The target is an inorganic diphosphatase from Mesangiospermae.

Target sequence: MIIAFLPLRCTMKWNYGLLPQTWEDPSSANPEVEGAFGDNDPVDVVEIGSTSAKVGEVLRVKPLATLALIDEGQLDWKIIAVSLDDPRCSLVDDVHDIEKYFPATLTAISEFFRDYKIYDGIPGNKFGLGNKPANKDYAVKVIRETNEAWTKLVTRSIPAGELSLA

Starting minibinder sequence: QDLARFPGDLVFSERQGEALAEVINASRAKGKSDKRTFLRKARELADLLPAEDQEAMAEADAEEDEDRAAEILRPFLTRQFGILLKRQ

Predicted starting complex, target first:
């Protein structure tokens, strides 16, 4: 699967942004992730290749893994991906390849998302799925499910709640 | 089948992409300047909006109406990115 995402301005050492047309439904509890509800946001992408993207450019990436971040009690999926333009892209296909070709990178990403709100006085975050990254097939499932949730939202197949649709 | 779509399904310039990314960051931050960022970027994003909203955005920009600019941008962000802003 190839996806495209929009990098956003951030202080992270990896390219980071959102995956268009995905939605983490805040009314949907995920039994695989401790019954956590969605965070009412698109799915986020962390791109681990060596080239910094410009804010607002489109980045075409291959998903490799996902982290089930639980941030202030809400499920917040992070897709771990590599740019098609990165020379190591052809060498990695799944979560187990990441440590070989991008050593210490998953650990660094996990520690960043665990700790990034501690400065604001918020206790460190946790991860679902046994505190381990899930594989590519799981990441693809998350992308498909959150795209389906977005489709239902914009076709008004489910209530928007307190949210404005126009 | 690919379930996720490119931002390339939205036709925009590099300048529009930068403005969009700033609006999205502001809409996701718990900061004080969300509406001010929306108004500041309204001119650069207007061409991405439906035709009826382009006129309304031009009026909001001319009047420096931060609340109106936010009201116009919210449904666009939802339809294109799945970002929902709560009304106050």
């Amino acid at each position: 699967m190839i996806i495209a995402f929009l990098p956003l301005r951030c202080t992270m050492k990896w390219n980071y942004g959102l995956l268009p047309q995905t939605w983490e439904d805040p009314s949907s509890a995920n039994p695989e992730v401790e019954g956590a509800f969605g965070d009412n946001d698109p799915v986020d992408v962390v791109e681990i290749g060596s080239t910094s993207a410009k804010v607002g450019e489109v980045l075409r990436v291959k998903p490799l893994a996902t982290l089930a971040l639980i941030d202030e009690g809400q499920l917040d999926w992070k897709i771990i991906a590599v740019s098609l333009d990165d020379p190591r892209c052809s060498l990695v296909d799944d979560v187990h390849d990441i440590e070989k070709y991008f050593p210490a990178t998953l650990t660094a990403i996990s520690e960043f998302f665990r700790d990034y709100k501690i400065y604001d006085g918020i206790p460190g975050n946790k991860f679902g799925l046994g505190n381990k990254p899930a594989n590519k097939d799981y990441a693809v499932k998350v992308i498909r499910e959150t795209n389906e949730a977005w489709t239902k939202l914009v076709t008004r197949s489910i209530p928007a709640g307190e949210l404005s649709l126009a | 089948q690919d379930l996720a779509r490119f931002p390339g399904d939205l036709v925009f310039s590099e300048r529009q992409g930068e403005a969009l990314a700033e609006v999205i960051n502001a809409s996701r931050a718990k900061g004080k300047s969300d509406k001010r960022t929306f108004l500041r970027k309204a001119r650069e994003l207007a061409d991405l909006l439906p035709a009826e909203d382009q006129e309304a955005m031009a009026e909001a920009d001319a009047e420096e109406d931060e609340d109106r600019a936010a009201e116009i941008l919210r449904p666009f962000l939802t339809r294109q990115f799945g970002i929902l802003l709560k009304r106050q």

Every structure and binding outcome here is predicted by computation, and none has been measured.

## Mutant 1: Positions 80, 81 and 84

This mutant combines Gln80Met, Phe81Asn and Leu84Glu. In the binder's fourth helix, Gln80 grazes target Pro20 and Gln21, while Phe81 rests against target Leu6, Leu18 and Pro20. Leu84, in the following loop, meets target Leu153.

The mutant is predicted to perform worse than the parent sequence and is dropped. It has no reliable docked position, perhaps because two hydrophobic contacts have become polar.

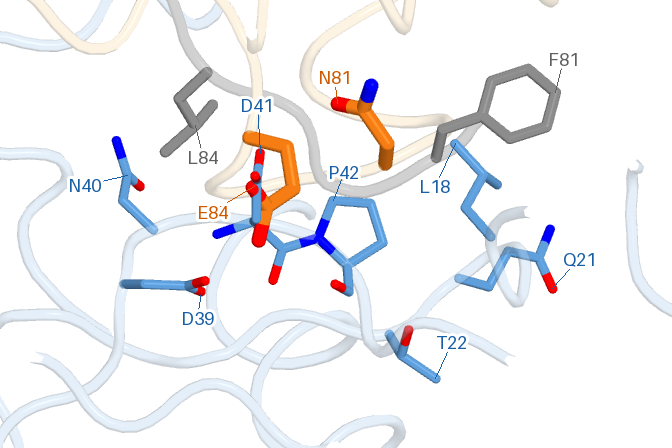
Phe81Asn and Leu84Glu overlaid on the parent's pose near target Leu18, Gln21 and Asp41, with old side chains gray, new ones orange and target residues blue. The close-ups each come from a single predicted structure, whose polar contacts are dashed; some don't hold up in repeat predictions, and the text doesn't count them.

## Mutant 2: Positions 18, 81 and 82

Next come Glu18Ser, Phe81Leu and Gly82Leu. Glu18, in the first helix, brushes target Val55 and Gly56. Beside Phe81's hydrophobic contacts, loop residue Gly82 skims target Thr22, Trp23, Pro42 and Trp150.

The computed effect on binding is strongly negative, so the parent stays. No clear binding mode emerges. Crowding at position 82 is plausible, but this mutant cannot separate the substitutions.

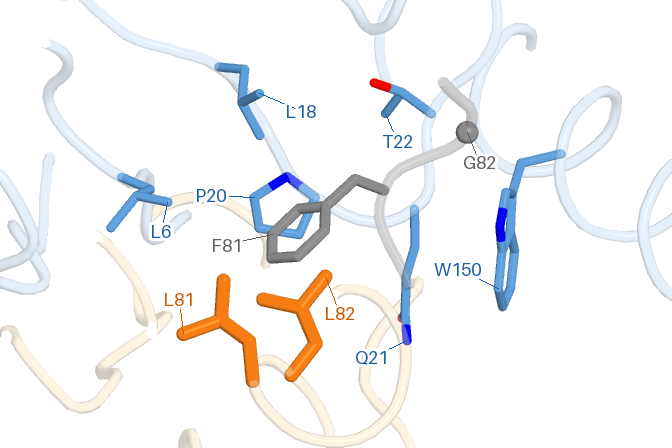
Gly82Leu and Phe81Leu overlaid on the parent's pose near target Leu6, Leu18, Pro20 and Trp150.

## Mutant 3: Position 7

Pro7Ala changes a binder loop residue with no consistent target contact.

Predicted binding holds, and the parent is retained. Alanine finds no partner either, suggesting that proline's rigid ring matters little here. A salt bridge from binder Lys30 to target Glu72 disappears without evident cost.

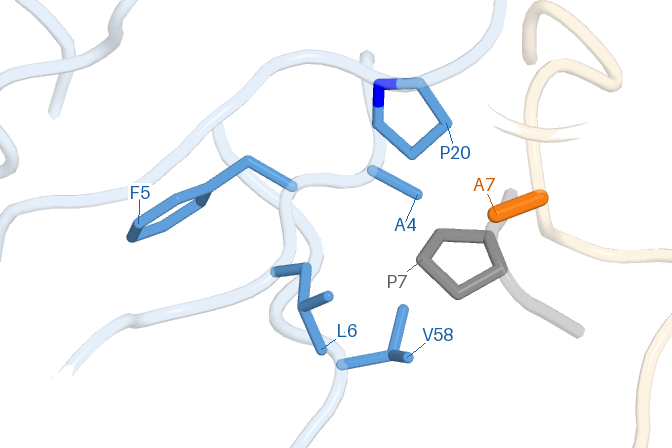
Pro7Ala with target Ala4, Phe5, Pro20 and Val58.

## Mutant 4: Positions 4, 80 and 87

Ala4Ile arrives with Gln80Ser and Arg87Gln. The binder's loop residue Ala4 sits against target Leu19, Gln80 makes only glancing contact, and Arg87 has no regular partner.

Against the target, the mutant is modelled on par with the parent sequence and is not adopted. Ile4 reaches target Ile143 and Asn147 instead, apparently an even trade. Ser80 and Gln87 remain marginal, and the Lys30 bridge goes again.

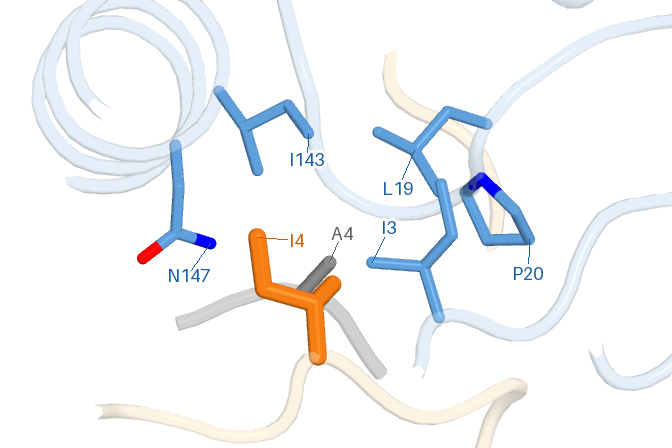
Ala4Ile with target Leu19, Ile143 and Asn147.

## Mutant 5: Positions 1, 2 and 5

Gln1Ser, Asp2Ala and Arg5Gln alter the binder's N-terminal loop. Gln1 lightly touches target Met1, Asp2 brushes target Ile2, and Arg5 skims target Ala4, Pro20 and Gln21.

The computed comparison is flat, leaving the parent in place. Of the new residues, only Gln5 still grazes the target, at Gln21. The Lys30 bridge and binder Thr78's backbone hydrogen bond to target Trp150 both vanish, so neither seems essential.

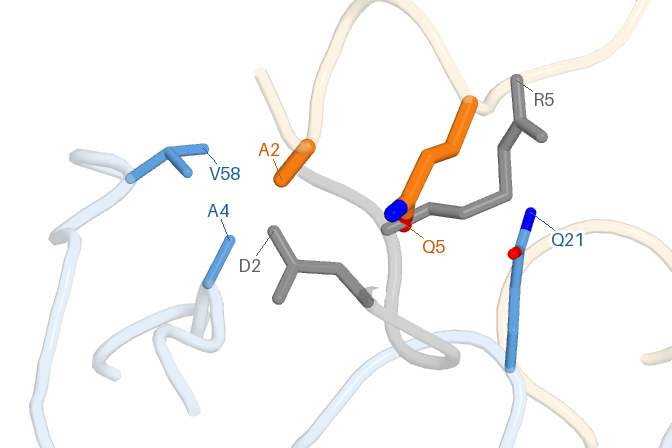
Arg5Gln and Asp2Ala near target Ala4, Gln21 and Val58, with the parent overlaid on the new pose.

## Mutant 6: Position 25

Asn25Arg replaces a first-helix residue that hydrogen bonds to the backbone of target Arg9.

Predicted binding worsens sharply, and asparagine stays. The mutant cannot be placed with confidence. A long, positive side chain probably cannot reproduce the short amide's bond, and target Arg9 may also repel it.

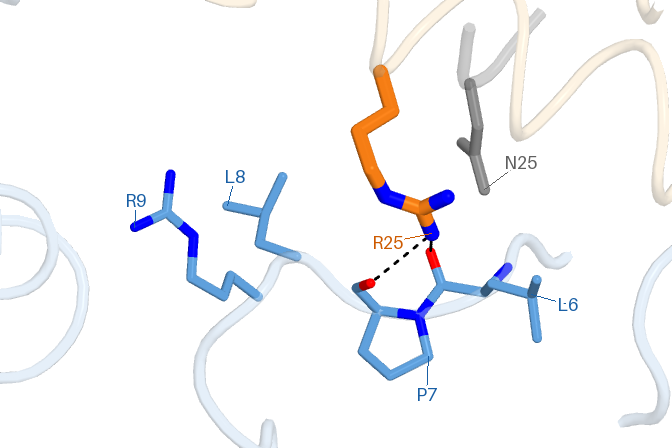
Asn25Arg with target Leu6, Pro7, Leu8 and Arg9.

## Mutant 7: Positions 4, 6 and 80

Here the substitutions are Ala4Phe, Phe6His and Gln80Leu. Binder Ala4 contacts target Leu19, Phe6 brushes target Ala4 and Val58, and Gln80 grazes target Pro20 and Gln21.

The mutant is expected to bind worse than the parent sequence and is set aside. Its placement is uncertain. Phenylalanine might be too large where isoleucine is tolerated, though either other change could be responsible.

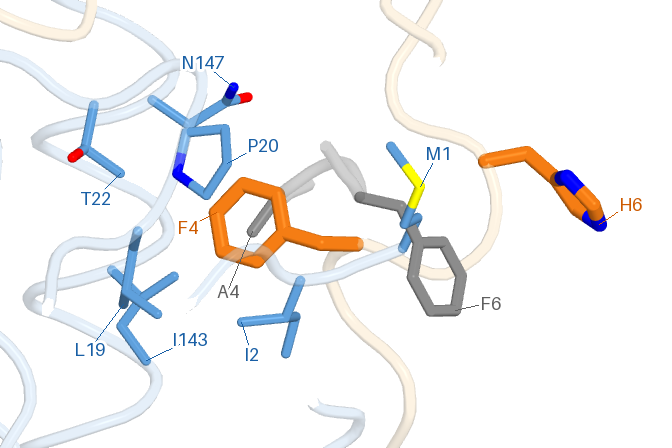
Ala4Phe and Phe6His with target Leu19, Pro20, Ile143 and Asn147.

## Mutant 8: Position 9

Asp9Glu lengthens an acidic binder loop residue that has no lasting target contact.

The computed effect is neutral, and the parent stays. Glutamate keeps the charge and likewise finds no partner, which probably explains the result.

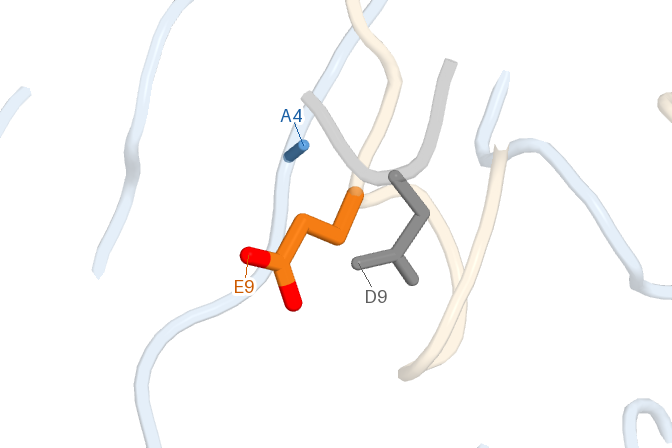
Asp9Glu near target Ala4, with the parent overlaid on the new pose.

## Mutant 9: Position 27

Ser27Asn changes a first-helix residue with no stable partner on the target.

Predicted binding improves, and this mutant becomes the parent sequence. Asn27 has no stable partner either, although binder Phe6 now settles against target Gln21. The effect may be indirect, as local contacts do not explain it.

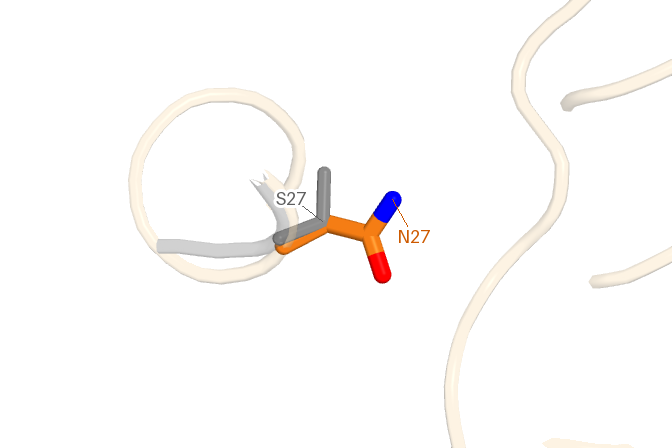
Ser27Asn, with no target residue close enough to draw.

## Mutant 10: Isoleucine at 82

Gly82Ile adds a branched side chain where the new parent's glycine lightly touches target Gln21, Thr22, Trp23, Pro42, Trp150 and Leu153.

In the prediction, it performs far worse than the parent sequence and is discarded. No convincing complex forms. The site may lack room for a side chain, or the loop may need backbone angles that favor glycine.

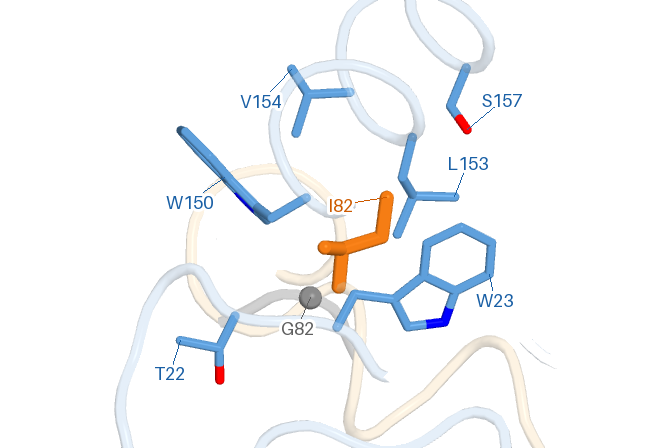
Gly82Ile overlaid on the parent's pose near target Trp23, Trp150 and Leu153.

## Mutant 11: Leucine at 82

Gly82Leu replaces the same closely surrounded glycine with a side chain that branches farther from the backbone.

The computed outcome is strongly negative, and glycine stays. Docking is again unreliable, so moving the branch offers no rescue. This substitution alone could account for mutant 2's result.

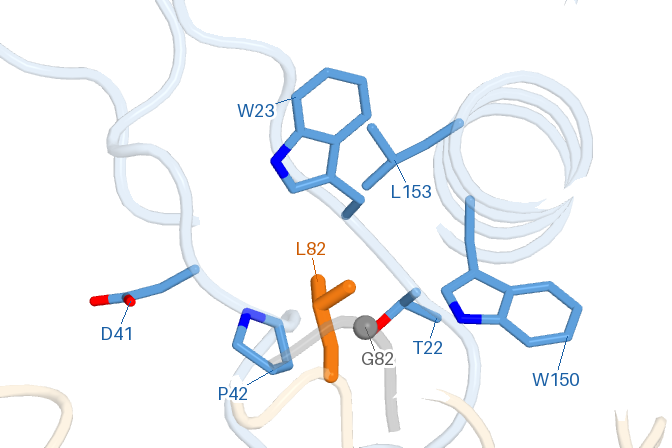
Gly82Leu with target Thr22, Trp23, Pro42 and Trp150.

## Mutant 12: Positions 22, 81 and 84

This mutant carries Glu22Val, Phe81Leu and Leu84Arg. First-helix Glu22 forms a salt bridge with target Arg9, Phe81 lies against target Leu6 and Pro20, and Leu84 meets target Trp23 and Leu153.

Modelled binding worsens, and the parent is kept. Val22 loses the bridge, Leu81 makes a backbone-to-backbone hydrogen bond with target Gln21, and Arg84 rests on target Asn40. Binder Asn25 gains a bond to target Leu8's backbone, and binder Arg79 meets target Val154. These gains apparently cannot offset the lost charge pairing and hydrophobic packing.

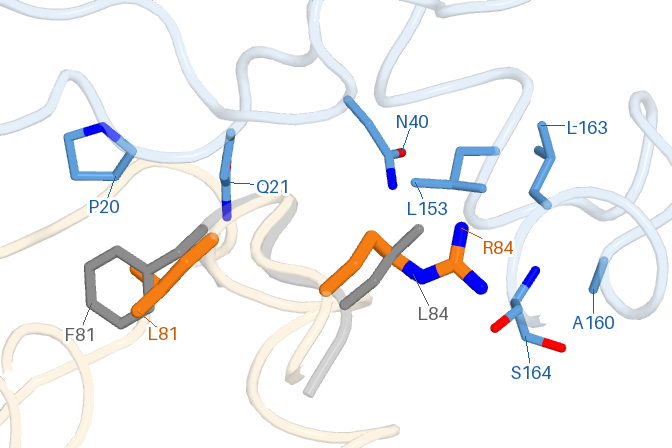
Phe81Leu and Leu84Arg with target Pro20, Gln21, Asn40 and Leu153.

## Mutant 13: Positions 14, 18 and 82

Glu14Arg and Glu18Asp join Gly82Ser. In the first helix, Glu14 grazes target Lys54 and Glu18 brushes target Val55 and Gly56. Gly82 lies near target Trp23 and Trp150.

The mutant is predicted to fare far worse than the parent sequence and is dropped. It has no dependable bound arrangement. Even serine may be too much at position 82, although the helix changes could contribute.

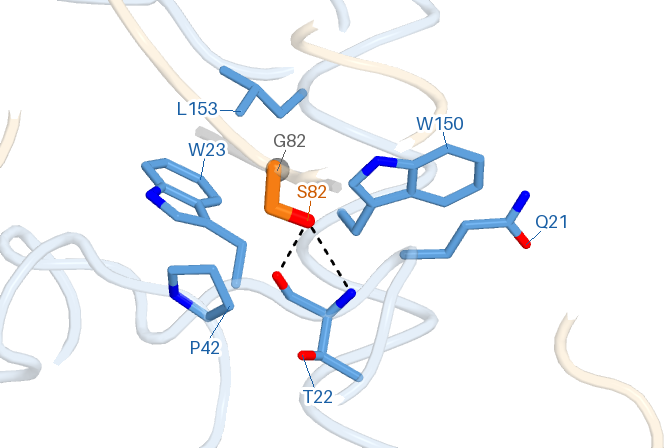
Gly82Ser with target Gln21, Trp23, Pro42 and Trp150.

## Mutant 14: Position 21

Ala21Ile enlarges a first-helix residue in light contact with target Pro7, Leu8, Val55 and Gly56.

The computed effect on binding is negative, so alanine stays. Ile21 presses against target Leu8 and Val55, and binder Asp2 meets target Ile2, but binder Phe6 leaves target Gln21. The added bulk may improve local packing while disturbing the wider fit.

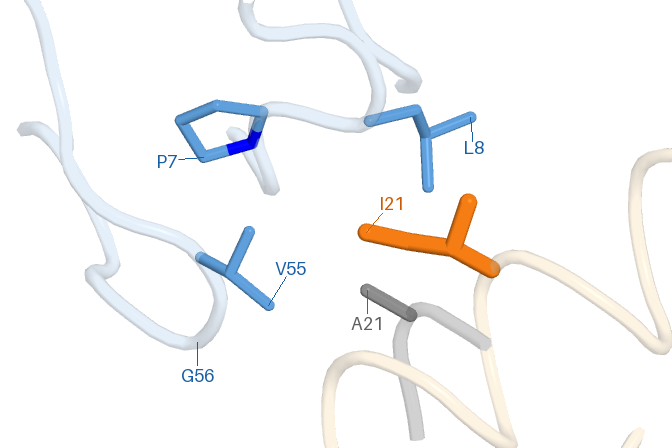
Ala21Ile with target Pro7, Leu8, Val55 and Gly56.

## Mutant 15: Positions 12, 18 and 28

Phe12Pro comes with Glu18Val and Arg28Tyr. Loop residue Phe12 grazes target Val58. In the first helix, Glu18 brushes target Val55 and Gly56, and Arg28 forms a salt bridge with target Asp44.

Predicted binding improves greatly, and all three substitutions are kept. Pro12 nestles against target Val58, Val18 keeps the same light contacts, and Tyr28 gives up the bridge and just reaches target Asp41.

The binder also shifts. Its Ala4 now lies against target Ile3 and Leu19 and hydrogen bonds, backbone to backbone, with target Ala4. Binder Phe6 and Pro7 exchange partners, ending on target Pro20 and Gln21 respectively, and Thr78 loses its bond to target Trp150. Proline may shape the loop for this fit, but no single substitution can take the credit.

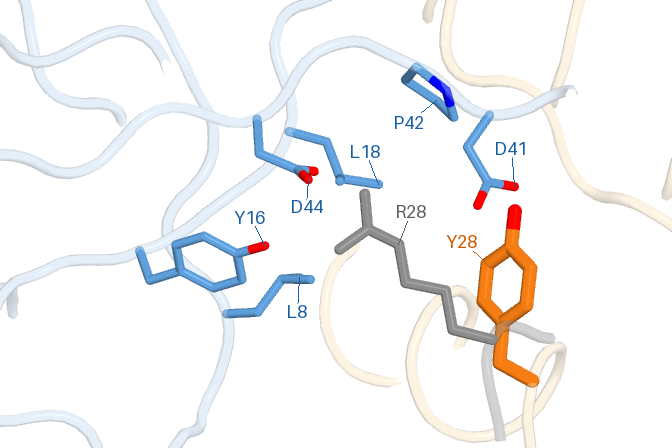
Arg28Tyr with target Leu18, Asp41, Pro42 and Asp44.

## What this target wants

The best design carries Phe12Pro, Glu18Val, Ser27Asn and Arg28Tyr. It is predicted to bind far better than the starting sequence, with a confidently modelled interface.

Final sequence: QDLARFPGDLVPSERQGVALAEVINANYAKGKSDKRTFLRKARELADLLPAEDQEAMAEADAEEDEDRAAEILRPFLTRQFGILLKRQ

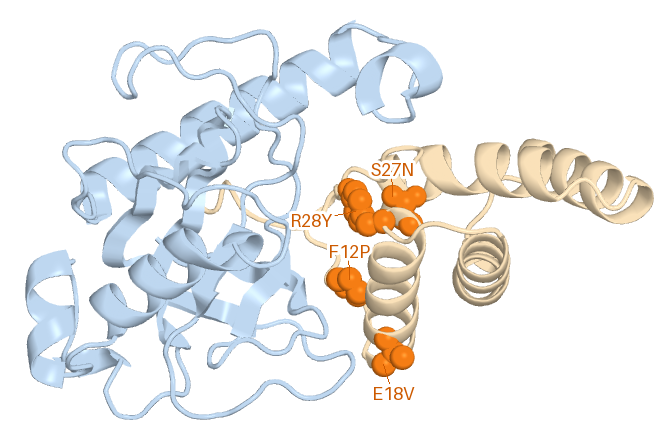
The final complex, with the target pale blue, the binder pale orange and side chains that differ from the start as orange spheres.

The predictions favor hydrophobic packing supported by backbone hydrogen bonds. In the binder's N-terminal loop, Leu3 meets target Met1, Ile143 and Arg144, Ala4 pairs with a target strand, and nonpolar Phe6, Val11 and Pro12 gather around target Val58. Aliphatic Leu20, Ile24 and Ile83 together cover target Leu6, Leu8, Leu18 and Pro20. Near the binder's C-terminus, Thr78 rests on target Trp150, Gly82 bonds to target Gln21's backbone, Leu84 meets target Pro42, and positive Lys86 pairs with target Asp41.

They also favor keeping glycine at binder position 82, a small residue at 21 and asparagine at 25 and 27, while the salt bridges from positions 28 and 30 appear dispensable. The changes they discourage are bulk at 82 or 21, arginine at 25 and, less certainly, replacing Phe81 or putting a charge at 84, which are tested only in combinations.